# Minibinder variants against an Anaeramoeba Kelch-BTB protein

The target was the Kelch repeat and BTB domain-containing protein of Anaeramoeba ignava.

Target sequence, possibly a single domain: MKRIYLNENEKDFTIERASKSFNFHKLILIMRSELYRGMFLSVTNDTSNKVTDYSELSDESFEILEYWIYTNKIKKGIKITQKILDEIERGMDYFQLNESKNNILLMVTEQFKNQN

Starting binder: LTEEDLELYREVLALRKASGDPRASAKFARQLEAIRDAIREDPDPQVLREMRRLLRIVAEAQRARQ

Predicted complex (target, then binder):
Amino acid sequence: MKRIYLNENEKDFTIERASKSFNFHKLILIMRSELYRGMFLSVTNDTSNKVTDYSELSDESFEILEYWIYTNKIKKGIKITQKILDEIERGMDYFQLNESKNNILLMVTEQFKNQN
Amino acid sequence: LTEEDLELYREVLALRKASGDPRASAKFARQLEAIRDAIREDPDPQVLREMRRLLRIVAEAQRARQ
């Protein structure tokens, strides 16, 4: 999964945040997120290529979720703060990543405990 | 990936091509191939389960349009 995360050529969807924009593969979002699956599969000719992110997550938490969406993993060496721990739970609910929510919460909580 | 997974993958590609937009079909096929190759390189049981669910949902949606 790490190879597709680095593949910028086929990214066809943008999530715009106040700080910067993040590019995605629609099919990855459909696979991982019930929110985007419902959005993209309800349209017979999907021409949407961007949305504005209103999750209010920090960039750090959003980047953790981005990597997790693509890999089902958390980058090693990332410092998990209490703020990030709380934001990951909210972000899982916001983006409806429900199939894997318990797995990521266990991973983030374990890394938080080991660091603090 | 099982042979059953590859057959479902091929069915989804065929159904998407039949929907009539060649540029959209080619893009879909490239993304789906990239996901298949990524799973083969770094298997994760949950990601594979979600790919199977996606393939079934897409196949059912395409059949309903026929």

All structures and binding effects were computational predictions, not experimental measurements.

## The middle of helices 2 and 3

Step 1, Arg53Glu, was predicted to impair binding. In the binder's helix 3, Arg53 had formed a salt bridge with target Glu99 while lying near the like-charged target Arg37. The variant could not be placed reliably on the target, so its contacts were unknown. Reversing the charge plausibly turned attraction to Glu99 into repulsion. The starting sequence remained the working design.

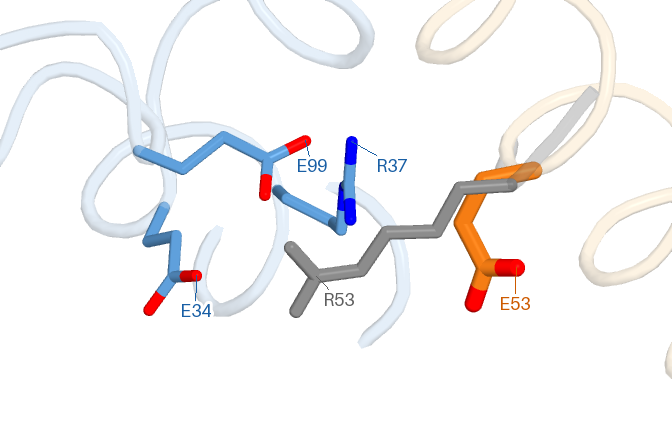
Arg53Glu, with the old side chain in gray, the new one in orange, and target Glu34, Arg37 and Glu99 in blue. Only one of the repeated predictions is pictured each time, with dashes for its possible hydrogen bonds; the text counts only contacts that most of the models share.

Step 2, Arg53Phe+Leu54Met, left predicted affinity about the same and was not kept. Phe53 gave up the salt bridge and rested against target Arg37. Next door, Met54 retained leucine's contacts with target Ile30 and Met31 but lost Leu27. Position 53 apparently could do without a positive charge in this pairing, perhaps because packing against Arg37 replaced repulsion.

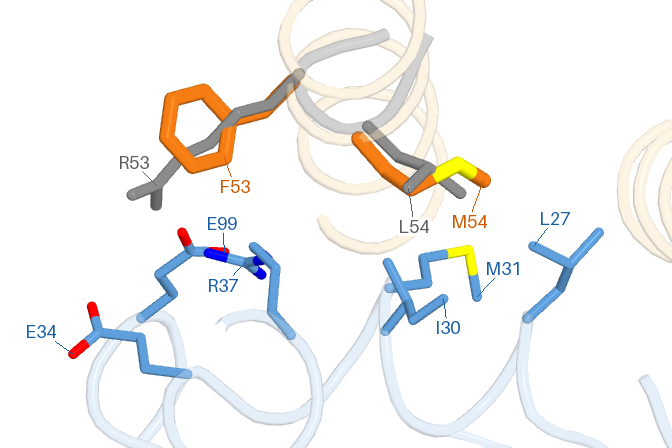
Arg53Phe+Leu54Met beside target Leu27, Ile30, Met31, Glu34, Arg37 and Glu99.

In step 3, Leu32Ala gave a predicted loss and was dropped. Leu32, in the binder's helix 2, had leaned on target Leu27, and the alanine variant had no dependable bound model. A methyl group was probably too short to maintain that hydrophobic contact.

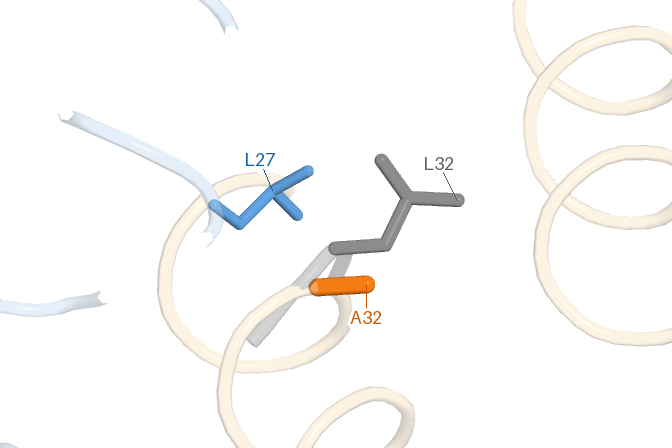
Leu32Ala opposite target Leu27.

Step 4, Gln31His+Arg53Lys, produced a large predicted gain and became the working design. Binder Gln31 had hydrogen-bonded to target Asp12 and the backbone of Glu10 and Leu27, while touching His25 and Leu27. His31 concentrated on target Glu10, packing against it and hydrogen-bonding to its backbone and side chain, and still touched Leu27. Binder Arg30 stopped packing against Glu10 but kept their salt bridge.

On helix 3, Lys53 preserved the bridge to target Glu99 and added another to Glu34, though Arg37 remained close. Either set of polar contacts could have supplied the gain, since neither mutation was tried alone.

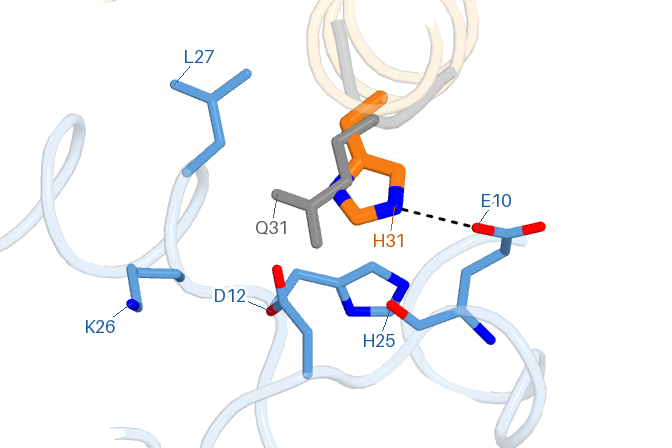
Gln31His among target Glu10, Asp12, His25, Lys26 and Leu27.

Predicted affinity was far lower with step 5, Arg30Asn+Lys53Trp, which was discarded. The pair removed the binder charges that had engaged target Glu10 from position 30, and target Glu34 and Glu99 from position 53. No trustworthy complex emerged. Lost salt bridges or tryptophan's bulk may have been responsible, but the effects could not be separated.

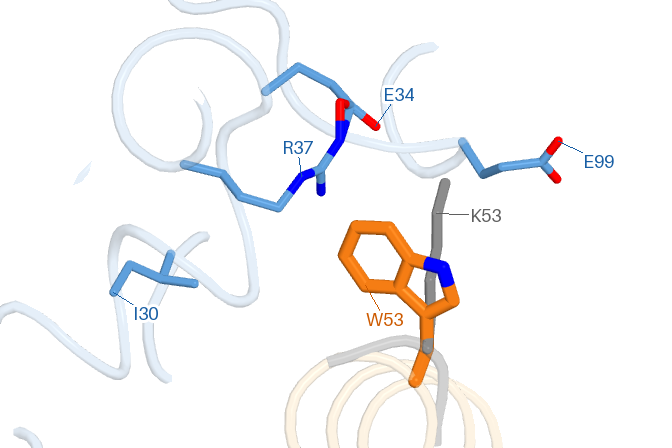
Lys53Trp near target Ile30, Glu34, Arg37 and Glu99.

## The hydrophobic patch and the length of helix 3

Step 6, Ile35Ala+Gln46Glu, was expected to reduce affinity sharply and was set aside. Binder Ile35 had covered target Leu27, Ile28 and Met31, while Gln46, early in helix 3, had hydrogen-bonded to target Ser100 and the Glu99 backbone. The variant's placement was uncertain. Alanine may have left a hydrophobic gap, and glutamate may have been repelled by Glu99.

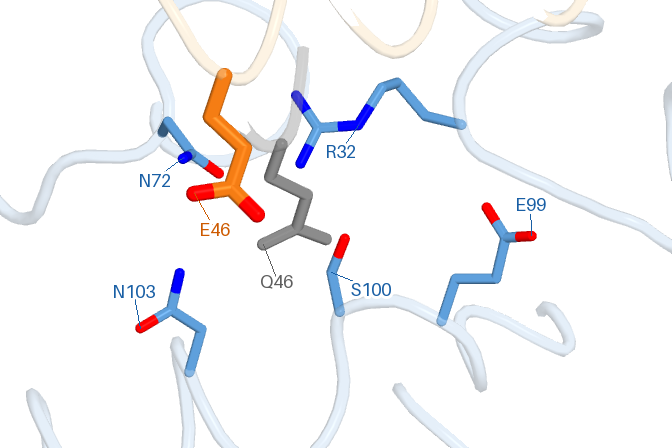
Gln46Glu with target Arg32, Asn72, Glu99, Ser100 and Asn103.

Step 7, Ile57Gly, was predicted to improve binding and was carried forward. Both isoleucine and glycine at this helix 3 position only grazed target Arg37 and Leu41. Elsewhere, binder Lys53 settled against Arg37, while binder Ala38, Asp42 and Asp44 lost their respective interactions with target Ile4 (packing), Lys73 (salt bridge) and Asn72 (packing). Removing the side chain may have made room around Arg37, but glycine usually destabilizes helices, and the contacts did not clearly explain the gain.

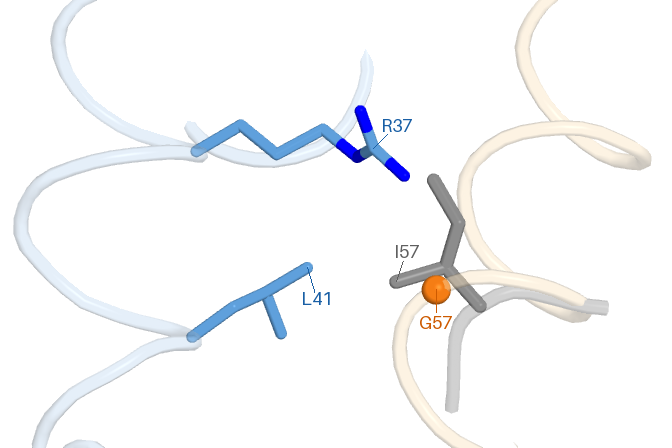
Ile57Gly facing target Arg37 and Leu41.

With Arg65Phe in step 8 came a large predicted loss, so arginine stayed. Near the binder's C terminus, Arg65 had lain against target Thr44, and the phenylalanine variant could not be positioned with confidence. A flexible, charged side chain may have suited this polar neighbor better than a ring, although so modest a contact hardly accounted for the size of the loss.

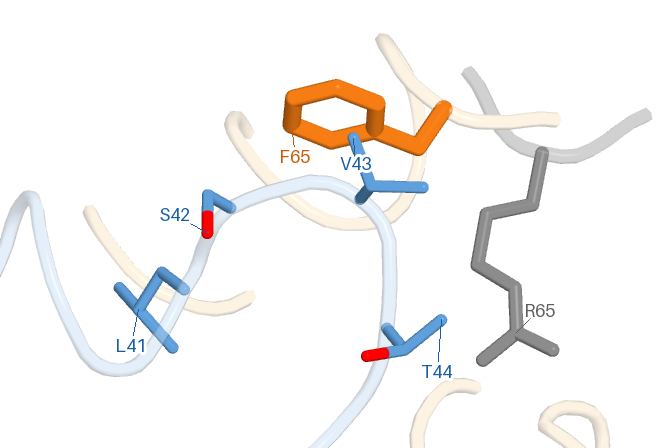
Arg65Phe alongside target Leu41, Ser42, Val43 and Thr44.

## The edges of the interface

Step 9, Arg30Tyr, was predicted to impair binding severely and was not retained. Tyrosine could not reproduce the salt bridge from binder Arg30 to target Glu10, and no reliable arrangement was found. This single mutation suggested that the charge pair mattered, consistent with the loss in step 5.

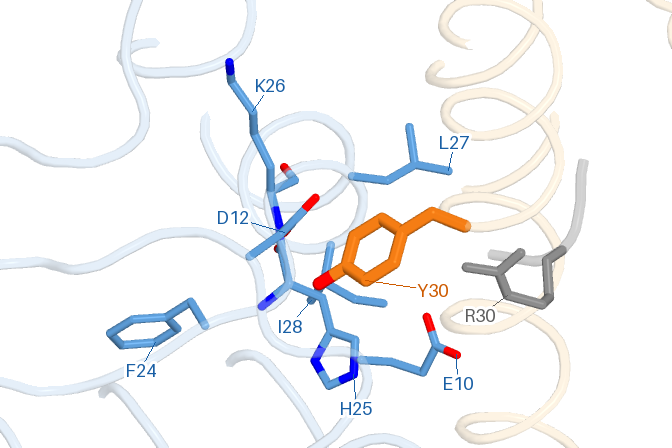
Arg30Tyr laid onto the earlier design's pose, near target Glu10, Asp12, His25 and Leu27.

Step 10, Val47Ile, made no appreciable difference to predicted affinity. Val47, near the start of the binder's helix 3, had touched target Asn72, and the larger isoleucine also reached target Met1 and Arg32. In the binder's loop, Asp42 regained its salt bridge with target Lys73, and Asp44 its packing with Asn72. A more extensive interface was therefore not necessarily a better one, and valine stayed.

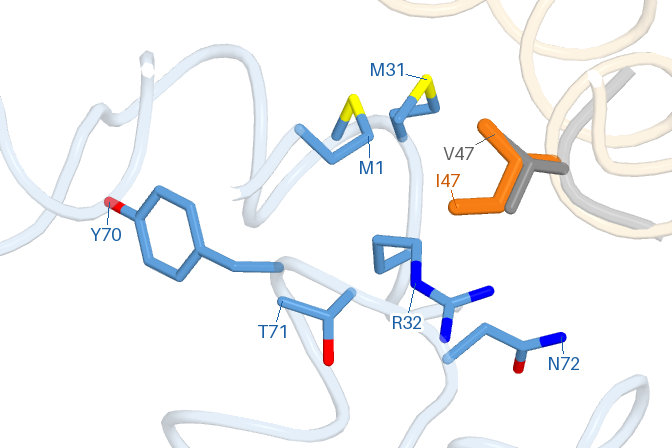
Val47Ile amid target Met1, Met31, Arg32, Tyr70, Thr71 and Asn72.

For step 11, Gln46Ser+Arg65Ser, predicted affinity was much lower, and the working design stood. Binder Gln46 had hydrogen-bonded to target Asn103 and the Glu99 backbone and touched Ser100, while binder Arg65 had met target Thr44. The variant gave no dependable model. Serine is polar but was perhaps too short at one or both ends of helix 3.

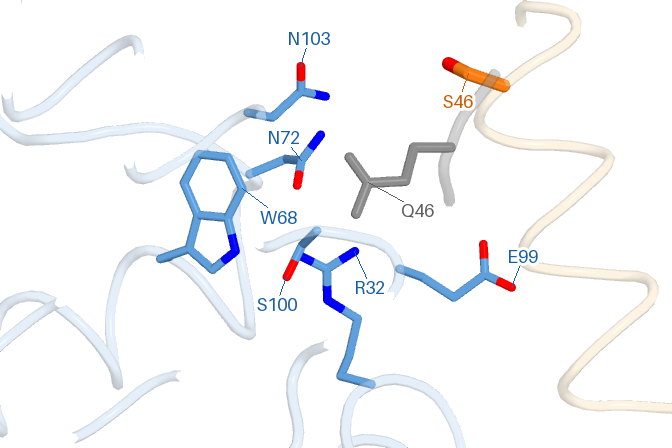
Gln46Ser superimposed on the earlier design's pose, with target Asn72, Glu99, Ser100 and Asn103.

Step 12, Arg65Tyr, was expected to reduce affinity greatly and was rejected. With the binder's placement unresolved, nothing could be said about what replaced arginine's contact with target Thr44. Tyrosine fared much as phenylalanine had, suggesting that a hydroxyl did not make a ring acceptable here.

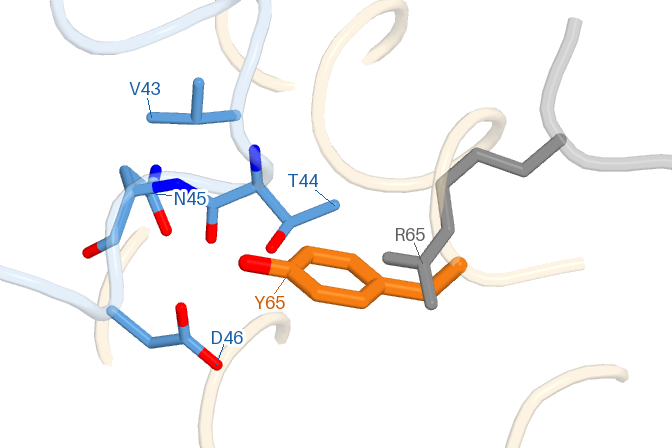
Arg65Tyr overlaid on the earlier design's pose, beside target Val43, Thr44, Asn45 and Asp46.

## Around target Leu27

Phe28Leu, in step 13, brought a large predicted loss and was left behind. In the binder's helix 2, Phe28 had pressed against target Leu27, and the leucine variant lacked a reliable bound structure. Hydrophobic character alone seemed insufficient, so the ring's reach or broad face probably mattered.

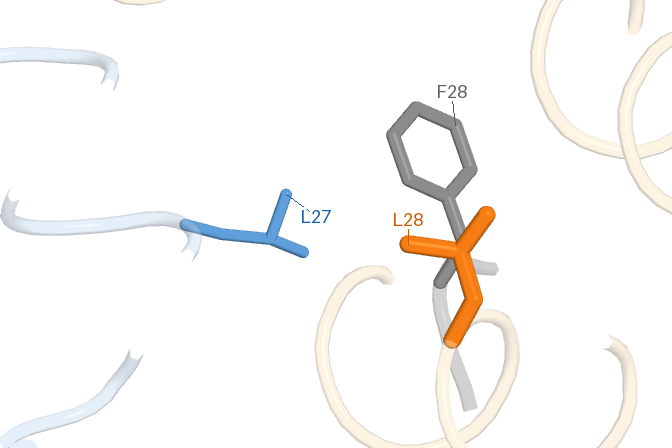
Phe28Leu next to target Leu27.

Step 14, His31Lys+Lys53Glu, was predicted to impair binding heavily and was not adopted. Binder His31 had hydrogen-bonded to target Glu10 and touched Leu27, while binder Lys53 had paired with target Glu34 and lain along Arg37. The new contacts could not be established. Glutamate at 53 had already been unfavorable in step 1, so the separate effect of lysine at 31 remained unknown.

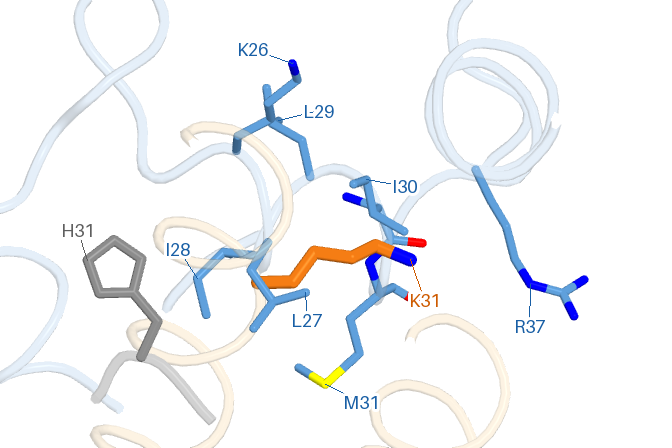
His31Lys laid onto the earlier design's pose, with target Lys26, Leu27, Ile28, Ile30 and Met31.

## Around target Arg32 and Asn72

Step 15, Val47Leu, was expected to enhance affinity and entered the working design. Leu47 kept valine's contact with target Asn72 and extended to target Arg32. Binder Asp42 again bridged to target Lys73, and binder Asp44 again nestled against Asn72. Isoleucine had made these same contacts without a gain, so they did not explain the difference. Leucine's branching farther from the backbone, or its stronger preference for helices, may have helped.

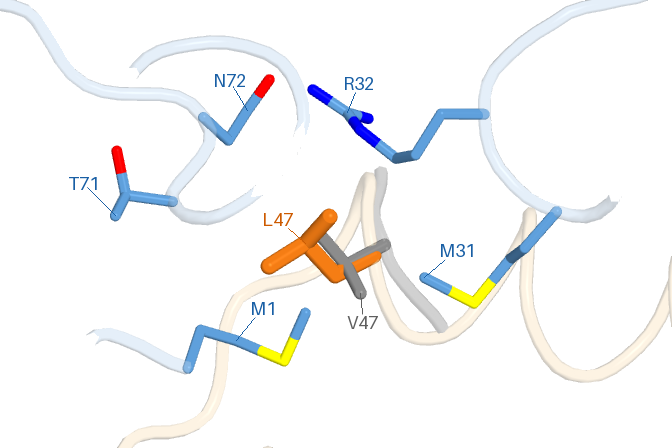
Val47Leu among target Met1, Met31, Arg32, Thr71 and Asn72.

Step 16, Arg16Gly+Gln46Lys, led to a large predicted loss and was discarded. Position 16, in the binder's helix 1, had no persistent target contact before or after. Gln46 had fitted against target Asn72, Glu99 and Ser100 and hydrogen-bonded to the Glu99 backbone, whereas Lys46 merely brushed Asn72 and Asn103.

Binder Ile35 also lost target Met31, and binder Leu54 lost target Leu27, although binder Lys27 and Ala38 gained packing with target Asp12 and Ile4, respectively. Losing glutamine's contacts was a plausible cause, but glycine could also have destabilized helix 1.

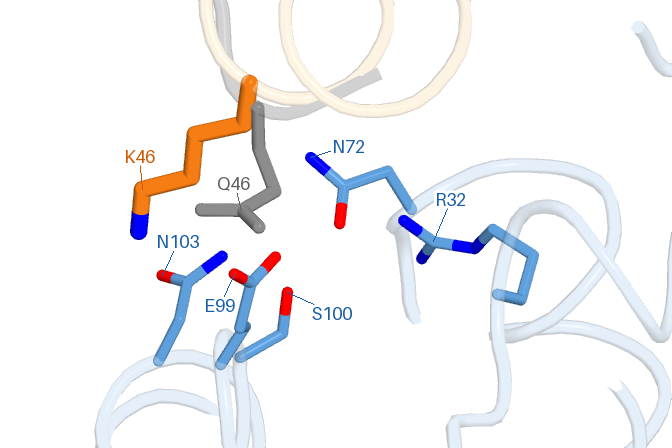
Gln46Lys near target Arg32, Asn72, Glu99, Ser100 and Asn103.

In step 17, Arg16Lys+Glu50Asp left predicted binding essentially unchanged and was not carried forward. Binder position 16 still made no lasting contact. On helix 3, the shorter Asp50 kept the salt bridge to target Arg32, lost packing with Arg32 and Glu99, and withdrew from Glu99's like charge. Binder Ala38 and Leu47 picked up target Ile4 and Thr71, respectively, while binder His31 lost target Leu27 and binder Gln46 lost its Glu99 hydrogen bond and its packing with target Ser100. These changes may have roughly cancelled.

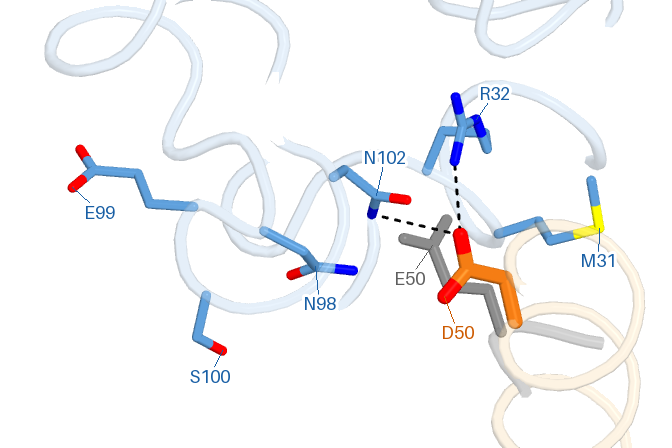
Glu50Asp beside target Met31, Arg32, Asn98, Glu99 and Ser100.

## Along helix 2 toward the target's N terminus

Step 18, Ala38Phe, made predicted affinity far lower, so alanine stayed. Binder Ala38 had sat against target Met1. Phenylalanine instead met target Met31 and Tyr70, and the binder shifted. Its Glu50 exchanged the salt bridge and packing with target Arg32 for a hydrogen bond and packing with Asn98, and its Asp44 stopped packing against target Asn72. The ring was probably too large for the original fit.

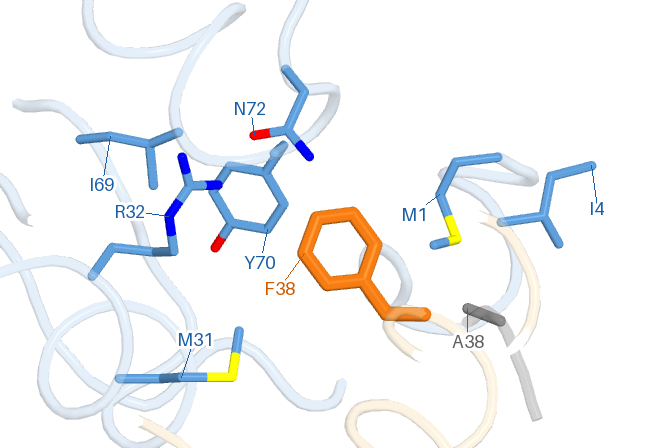
Ala38Phe with target Met1, Ile4, Met31, Arg32, Tyr70 and Asn72.

Step 19, Leu32Ile+Glu41Leu, was expected to reduce affinity steeply and was dropped. Binder Leu32 had contacted target Leu27, and binder Glu41 had formed a salt bridge with target Arg3. The variant could not be modelled reliably in complex. Altered branching at 32, lost charge at 41, or both may have been responsible.

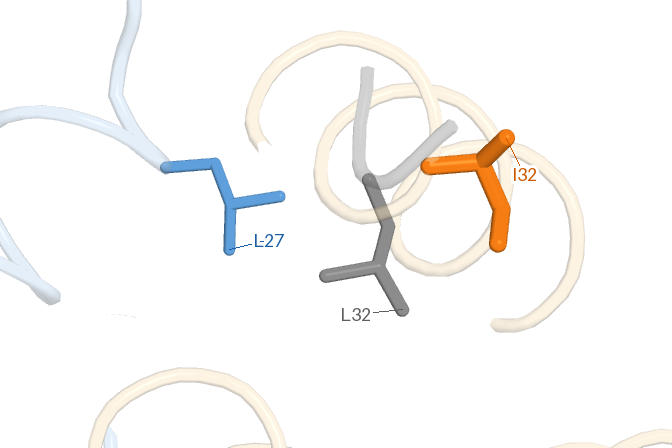
Leu32Ile superimposed on the earlier design's pose, opposite target Leu27.

## The whole interface

The best design carried Gln31His+Val47Leu+Arg53Lys+Ile57Gly. Its predicted affinity was far higher than that of the starting binder, and its interface was modelled with confidence.

Final sequence: LTEEDLELYREVLALRKASGDPRASAKFARHLEAIRDAIREDPDPQLLREMRKLLRGVAEAQRARQ

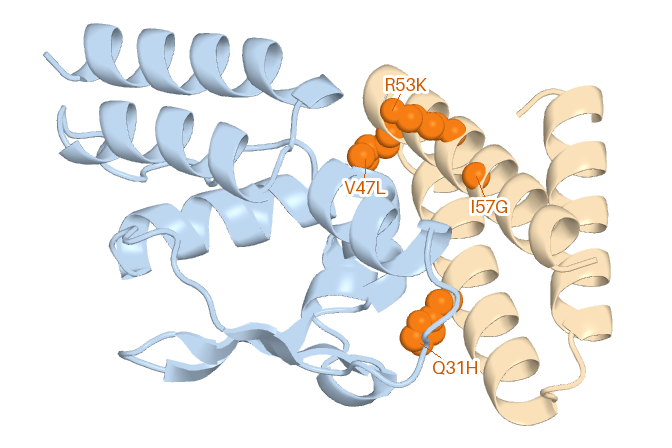
The final complex, with the target in pale blue, the binder in pale orange, and side chains differing from the start as orange spheres.

The predictions favored a hydrophobic center in which binder Phe28, Leu32, Ile35 and Leu54 covered target Leu27 and its neighbors Ile28, Ile30 and Met31. Shape appeared to matter: phenylalanine was preferred to leucine at binder position 28, leucine to alanine at 32, small alanine to phenylalanine at 38, and leucine to valine or isoleucine at 47. Glycine was favored at 57 and arginine at 65 for unclear reasons, and Arg65 was not among the final model's contacts.

Around that center, the predictions favored matched polar partners: binder Arg30 and His31 for target Glu10, Gln46 for the target's Glu99 backbone, an acidic residue at 50 for target Arg32, Glu41 for target Arg3, and Lys53 for target Glu34 and Glu99. Of these, only Arg30 was supported by a single mutation. The changes to avoid, by prediction, were trimming the hydrophobic center, placing a negative charge at 53, and introducing aromatic rings at 30, 38 or 65.